User: This site on the Fusarium glycan binding protein Y3-like domain-containing protein mixes greasy side chains, acidic groups and exposed loop backbone. How can a nanobody suit all of these at once?

The target sequence is: MYFATTFASLVVLAGSAAAGCHGSGITWPGGYHVFVAEAENECRRGRFTGTFGPNEEKYACVQYGNGVKLEFRVKNQNGGASFDLNDDDCLKELRKDIEGCPRGGNHQQSGWYFSADPNEGRC

The starting nanobody is: DVQLQESGGGLVQAGGSLRLSCAASGSSISDYFMGWWRQAPGKEREFVARINDGGSTLLADSVKGRFTISIDSAENTLALQMNRLKPEDTAVYYCFAIDIVAYWGQGTQVTVSS

The predicted pose of the binder on its target:
Amino acid sequence: MYFATTFASLVVLAGSAAAGCHGSGITWPGGYHVFVAEAENECRRGRFTGTFGPNEEKYACVQYGNGVKLEFRVKNQNGGASFDLNDDDCLKELRKDIEGCPRGGNHQQSGWYFSADPNEGRC
Amino acid sequence: DVQLQESGGGLVQAGGSLRLSCAASGSSISDYFMGWWRQAPGKEREFVARINDGGSTLLADSVKGRFTISIDSAENTLALQMNRLKPEDTAVYYCFAIDIVAYWGQGTQVTVSS
Repeated sequence: MYFATTFASLVVLAGSAAAGCHGSGITWPGGYHVFVAEAENECRRGRFTGTFGPNEEKYACVQYGNGVKLEFRVKNQNGGASFDLNDDDCLKELRKDIEGCPRGGNHQQSGWYFSADPNEGRC
Repeated sequence: DVQLQESGGGLVQAGGSLRLSCAASGSSISDYFMGWWRQAPGKEREFVARINDGGSTLLADSVKGRFTISIDSAENTLALQMNRLKPEDTAVYYCFAIDIVAYWGQGTQVTVSS
């Protein structure tokens, strides 16, 4: 005798939204202000600015004590063209993932990918 | 846990110097990302300087060239040398230590008179 088994635990796993905040992980220790200062430093010293080739990603990692790292990523998502990113736009976009996301986040803007993420561990 | 105690604040004339000290107890300062904030009355707190566990320093533009941050691992202390002080540097200065959790002290008042 066949019978239908209904299971209806619709578990919506709230991972990171494609254009938003991480749903799990550590939060910015002590709030976000130090981490905004680090993003500004990385942008203004040229880590994430200037010319990006097609699909080029640039990365930086900042170590906080022994247990936390801050990871930045910026990528030109255009597969056929190089584009420039200036310091002010770099900081403006990375700030969104820091100030707007308690656990860090990522987003896409105008063919660019930006990420700022506090993670446990070392660089 | 680490406990932080700032000292070395006071009243100084514009153009003068002060050296702030942050004594840490309960843990080694080398286990933390260390730095200084300041807060003037009626203003939001402002990042001043930090030093990471590799010894690399970052100072806010407003103090770059005038302030120096350093660690004495043997004394388990963080220092902020403040030179060519301006009235705009008047604030309560706080030491911070960051790992998974952030710690800060009670602050030390710096007042720069013109």

Expert: It has to bury nonpolar surface without leaving polar groups short of partners. Every structure and binding effect here is a computed prediction, however plausible, and none is a measurement. Each step is compared with the parent, the best design so far, and numbering runs sequentially along each chain, not by an antibody scheme.

User: What happens with Y32E, F96S and I98H together?

Expert: The variant ranks lower. In the parent's CDR3, F96 rests on target V34 and I98 on target P29 and Y64, while Y32 in CDR1 only grazes target G65. The variant has no reliable pose. Making nonpolar contacts polar may be the cost, but no single replacement can be blamed.

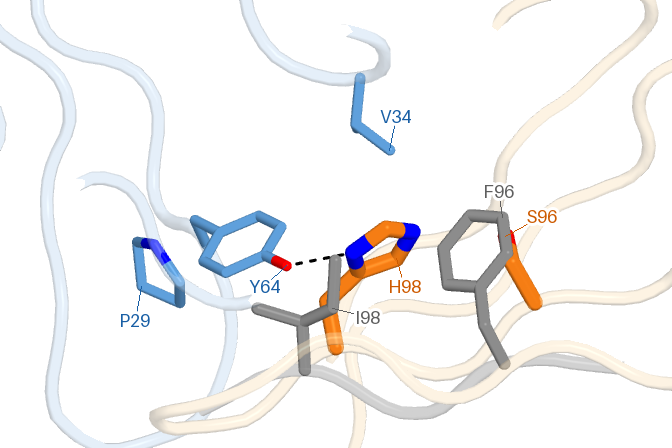
Binder I98H and F96S near target P29, V34 and Y64, with old side chains gray, new ones orange and target residues blue. The close-ups each come from a single predicted structure, whose polar contacts are dashed; some don't hold up in repeat predictions, and the text doesn't count them.

User: And F33W?

Expert: It is predicted to impair binding. F33 in CDR1 lies against target V34, V62 and Y64, and with tryptophan the complex cannot be placed with confidence. The larger ring may not fit there.

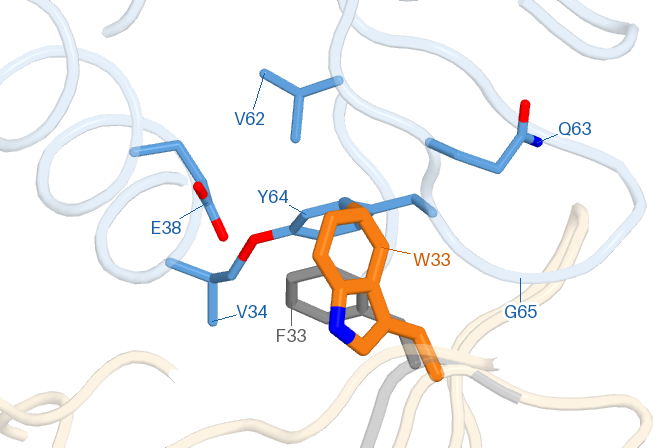
Binder F33W beside target V34, V62 and Y64.

User: What about L58H, I100M and V101I?

Expert: The predicted effect is negative. L58 in CDR2 meets target helix residues A37, E38 and N41. In CDR3, I100 touches target V68 and V101 brushes target P29. The variant's pose is uncertain, so the contributions cannot be separated.

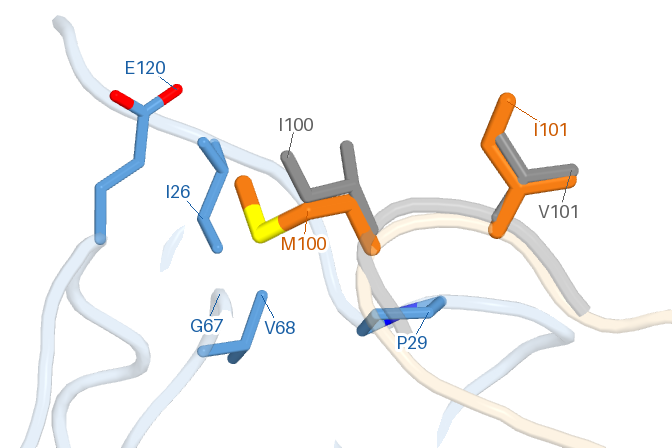
Binder I100M and V101I, laid onto the parent's pose, near target I26, P29 and V68.

User: How does T57A fare?

Expert: It ranks higher and becomes the parent. Neither threonine nor alanine at this CDR2 position keeps a steady contact with the target, and framework W37 loses its contact with target H33. The contacts do not explain the gain.

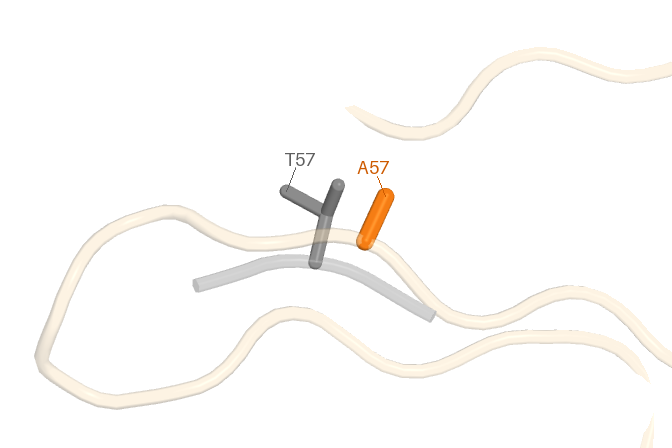
Binder T57A, with no target residue close enough to be drawn.

User: What does R50T do?

Expert: It is predicted to impair binding severely. R50 in CDR2 forms a salt bridge with target E38, and with threonine no dependable pose emerges. A short, neutral side chain presumably offers neither the reach nor the charge to pair with that carboxylate.

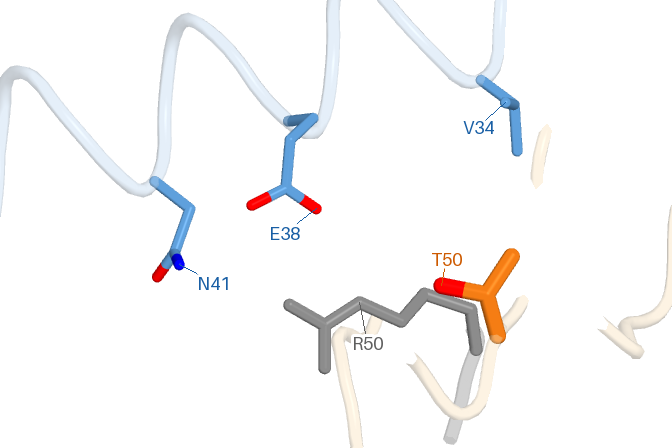
Binder R50T near target V34, E38 and N41.

User: And R50S with I98Y and I100Q?

Expert: That ranks far lower, and the binding geometry is unresolved. It removes the bridge to target E38, enlarges the side chain lying on target P29, V34 and Y64, and puts an amide where I100 meets target G67 and V68. Given the previous step, losing arginine could be enough.

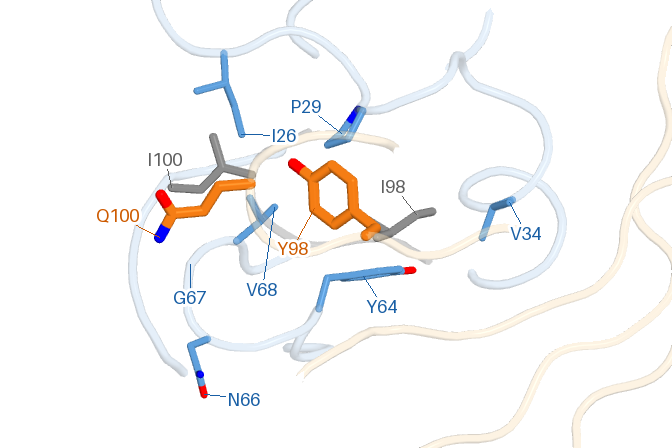
Binder I98Y and I100Q, laid onto the parent's pose, near target P29, V34, Y64 and V68.

User: What comes of F33S, G54A and I100L?

Expert: The predicted effect is strongly positive, and all three carry forward alongside T57A. Like the phenylalanine before it, S33 touches target Y64, but it also hydrogen bonds to the backbone of target G65. L100 keeps the contacts with target G67 and V68 and reaches target I26 and E120 too. Binder I98 now meets target F35, while position 54 in CDR2 has no steady contact before or after. The hydrogen bond and broader packing could both help, though this step cannot divide the credit.

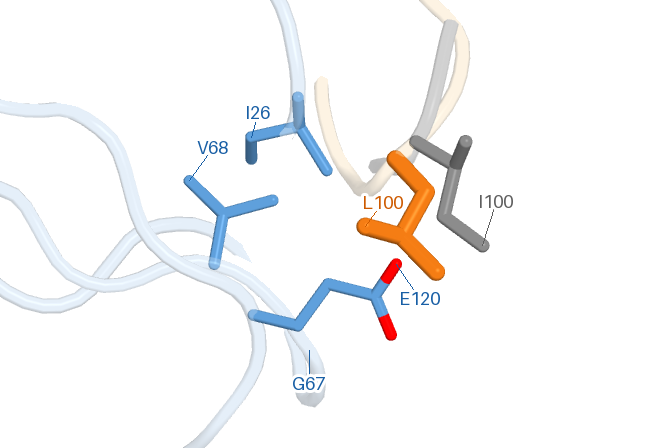
Binder I100L, with the old binder laid onto the new pose, near target I26, G67, V68 and E120.

User: What about Y32E alone?

Expert: This variant ranks lower. Y32 only skims target G65, and glutamate makes no lasting contact. So small a contact change explains little, although the tyrosine might help shape CDR1.

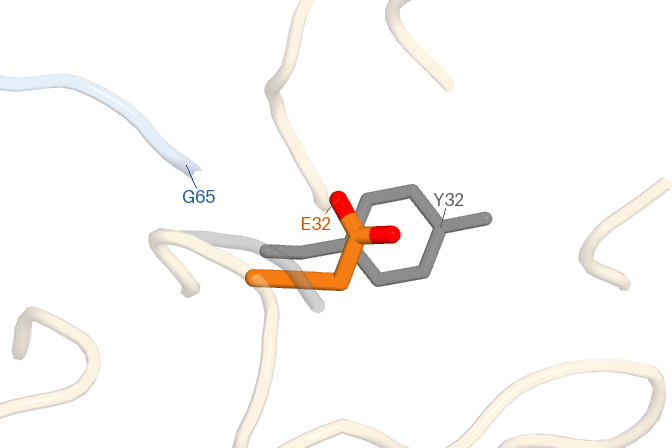
Binder Y32E near target G65.

User: And I98L?

Expert: The predicted effect is negative. I98 fits against target P29, V34, F35 and Y64, whereas leucine keeps only P29 and Y64. The two are equally large and greasy, so isoleucine's branching close to the backbone probably matches this patch better.

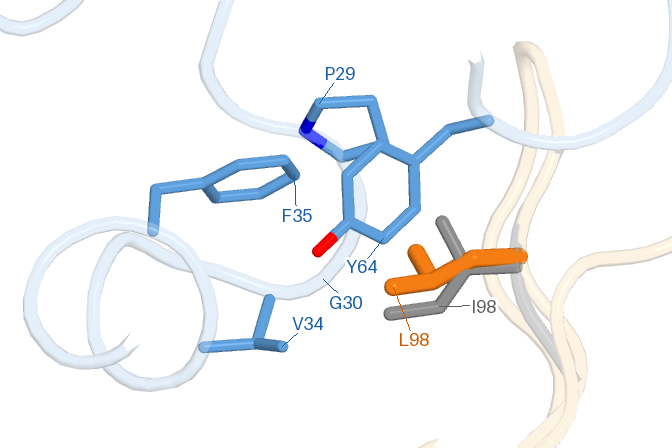
Binder I98L among target P29, V34, F35 and Y64.

User: How about I98W?

Expert: It ranks far lower. Isoleucine's fit against target P29, V34, F35 and Y64 gives way to a complex with no trustworthy arrangement. The indole is likely too bulky for the space.

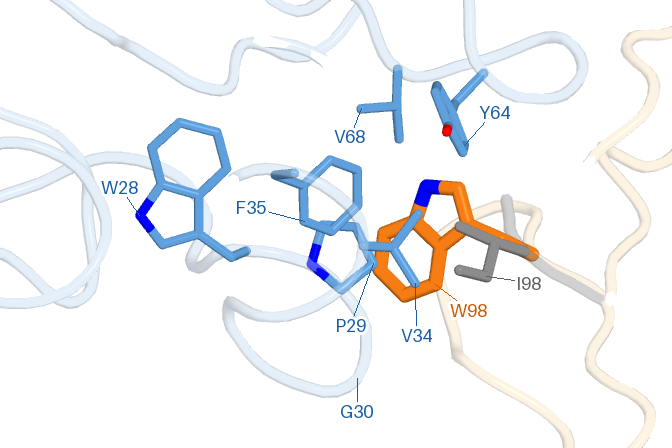
Binder I98W, laid onto the parent's pose, near target P29, V34, F35 and Y64.

User: What happens with S33R, R50L and L100A?

Expert: Together they are predicted to impair binding greatly, and the pose is left in doubt. They replace the serine that bonds to target G65, remove the charge paired with target E38, and shorten the leucine spanning target I26, G67, V68 and E120. Any of these could contribute.

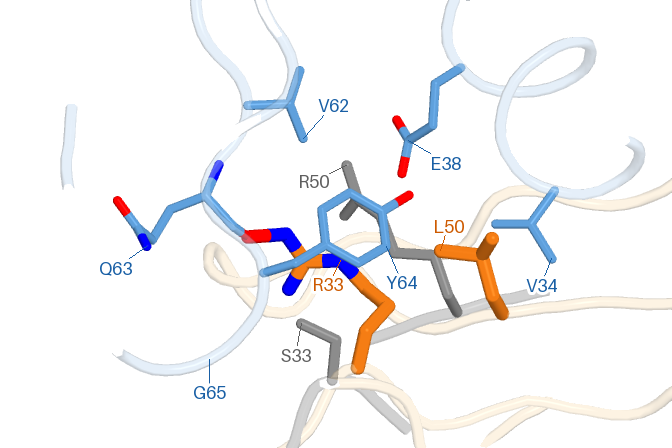
Binder S33R and R50L near target E38, Y64 and G65.

User: What does S33F do in this parent?

Expert: The predicted effect is strongly negative. Phenylalanine touches target V34 and Y64 but cannot make serine's hydrogen bond to the backbone of target G65. Binder F47 also loses target V34, and binder I98 loses target F35. This reversal isolates position 33 and shows that serine matters in this parent. Together with F33W, it suggests that a small polar group lets the neighbors settle better than a ring does.

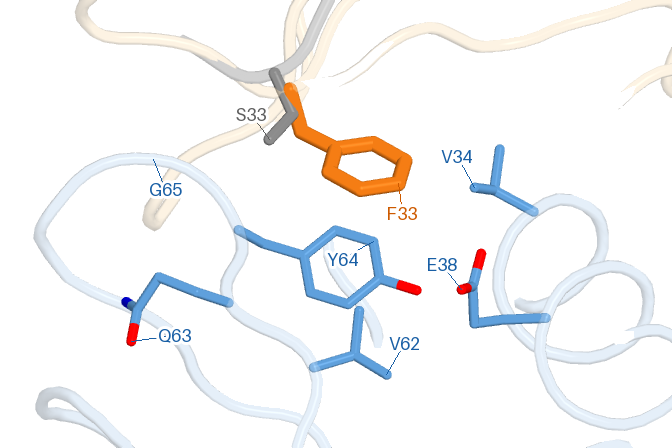
Binder S33F near target V34, Y64 and G65.

User: And R50N, D99N and L100D?

Expert: The combination ranks far lower, with no credible placement on the target. In the parent, R50 pairs with target E38, while D99 in CDR3 touches target G65 and hydrogen bonds to the backbone of target N66 and G67. L100D would put a negative charge by the nonpolar target I26 and V68 and the acidic E120. That seems unfavorable, but the lost arginine confounds the comparison.

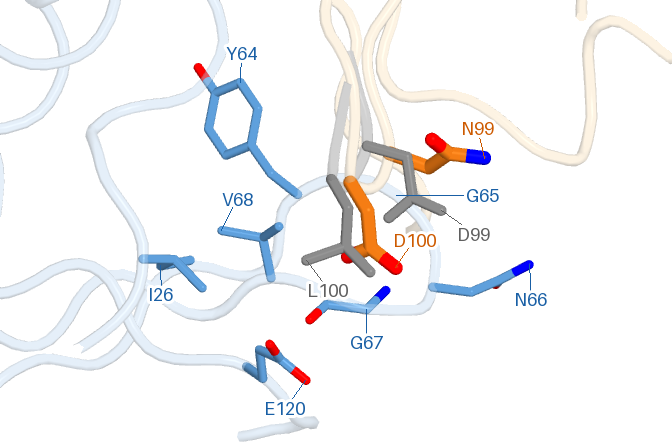
Binder L100D and D99N, laid onto the parent's pose, near target I26, N66, G67, V68 and E120.

User: How does F96R fare?

Expert: It is predicted to impair binding sharply. F96 sits on target V34, whereas arginine touches target G30 and hydrogen bonds to its backbone. The pose shifts, costing binder S33 its bond to target G65, I98 its contact with target F35, and L100 its contact with target G67. The new hydrogen bond apparently cannot make up for the disturbed fit.

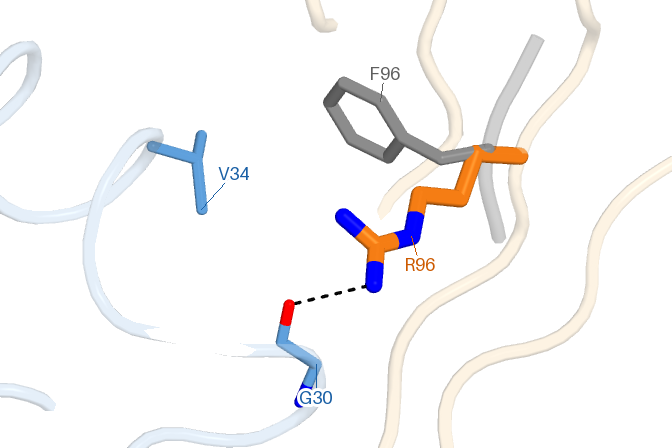
Binder F96R near target G30 and V34.

User: What about Y32R?

Expert: It ranks lower. Arginine, like tyrosine, makes only glancing contact with target G65, and binder D31 gains a backbone-to-backbone hydrogen bond with target N66. These contacts do not account for the drop. Either charge at position 32 falls below tyrosine, which would fit a structural role for the ring.

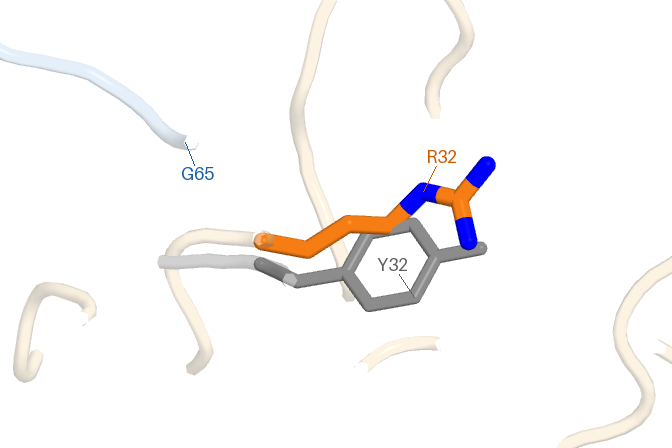
Binder Y32R near target G65.

User: And R50Y?

Expert: The predicted effect is strongly negative. The salt bridge with target E38 is gone, and no well-defined pose remains. Since both a small and a large neutral residue fall well below arginine, its positive charge is probably what counts.

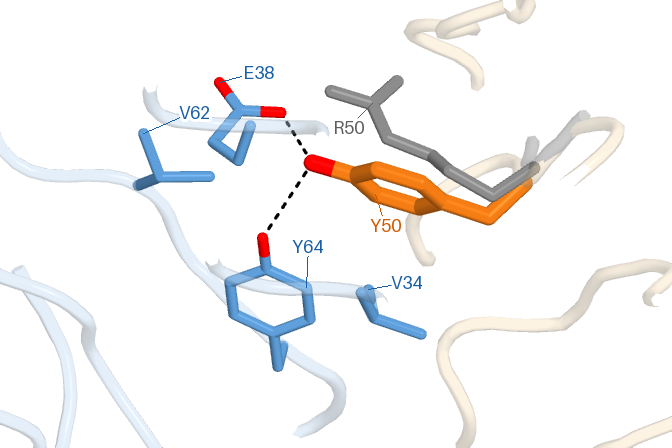
Binder R50Y near target V34, E38, V62 and Y64.

User: What does I98P do?

Expert: It ranks far lower. Proline keeps target Y64 but gives up P29, V34 and F35. Next door, binder D99 loses its contact with target G65 and its hydrogen bond to the backbone of target N66. Proline's short, rigid ring likely both underfills the patch and bends CDR3.

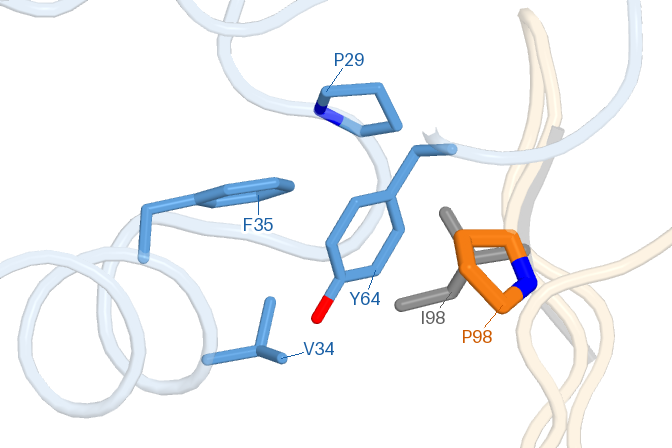
Binder I98P near target P29, V34, F35 and Y64.

User: Which design is best overall?

Expert: The one carrying F33S, G54A, T57A and I100L. It ranks far higher than the start, and its interface is predicted with confidence.

Its sequence is: DVQLQESGGGLVQAGGSLRLSCAASGSSISDYSMGWWRQAPGKEREFVARINDAGSALLADSVKGRFTISIDSAENTLALQMNRLKPEDTAVYYCFAIDLVAYWGQGTQVTVSS

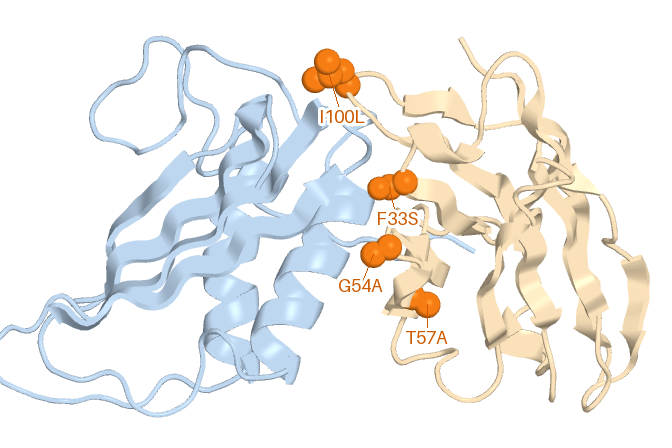
The whole final complex, with the target pale blue, the binder pale orange and the side chains that differ from the start as orange spheres.

User: So what does this target want from a binder?

Expert: The predictions favor a closely fitted nonpolar center with well-placed polar partners around it. The center is binder I98, a branched aliphatic side chain against target P29, V34, F35 and Y64, with aromatic F96 on target V34. Around it, they favor a positive arginine at 50 for target E38 and a small serine at 33 for the backbone of target G65. Tyrosine is preferred at 32, for reasons the contacts leave open.

Other positions have less direct support because they never change alone. Binder D99 bonds to the backbone of target N66 and G67, L100 covers target I26, G67, V68 and E120, and L58 lies on target E38 and N41. The framework is untested: F47 meets target V34 and A37, W104 meets target G30, and D61 sits near the like charge of target E40.

The predictions argue against neutral residues at binder position 50, aromatic rings at 33, charges at 32, arginine at 96, and leucine, tryptophan or proline at 98.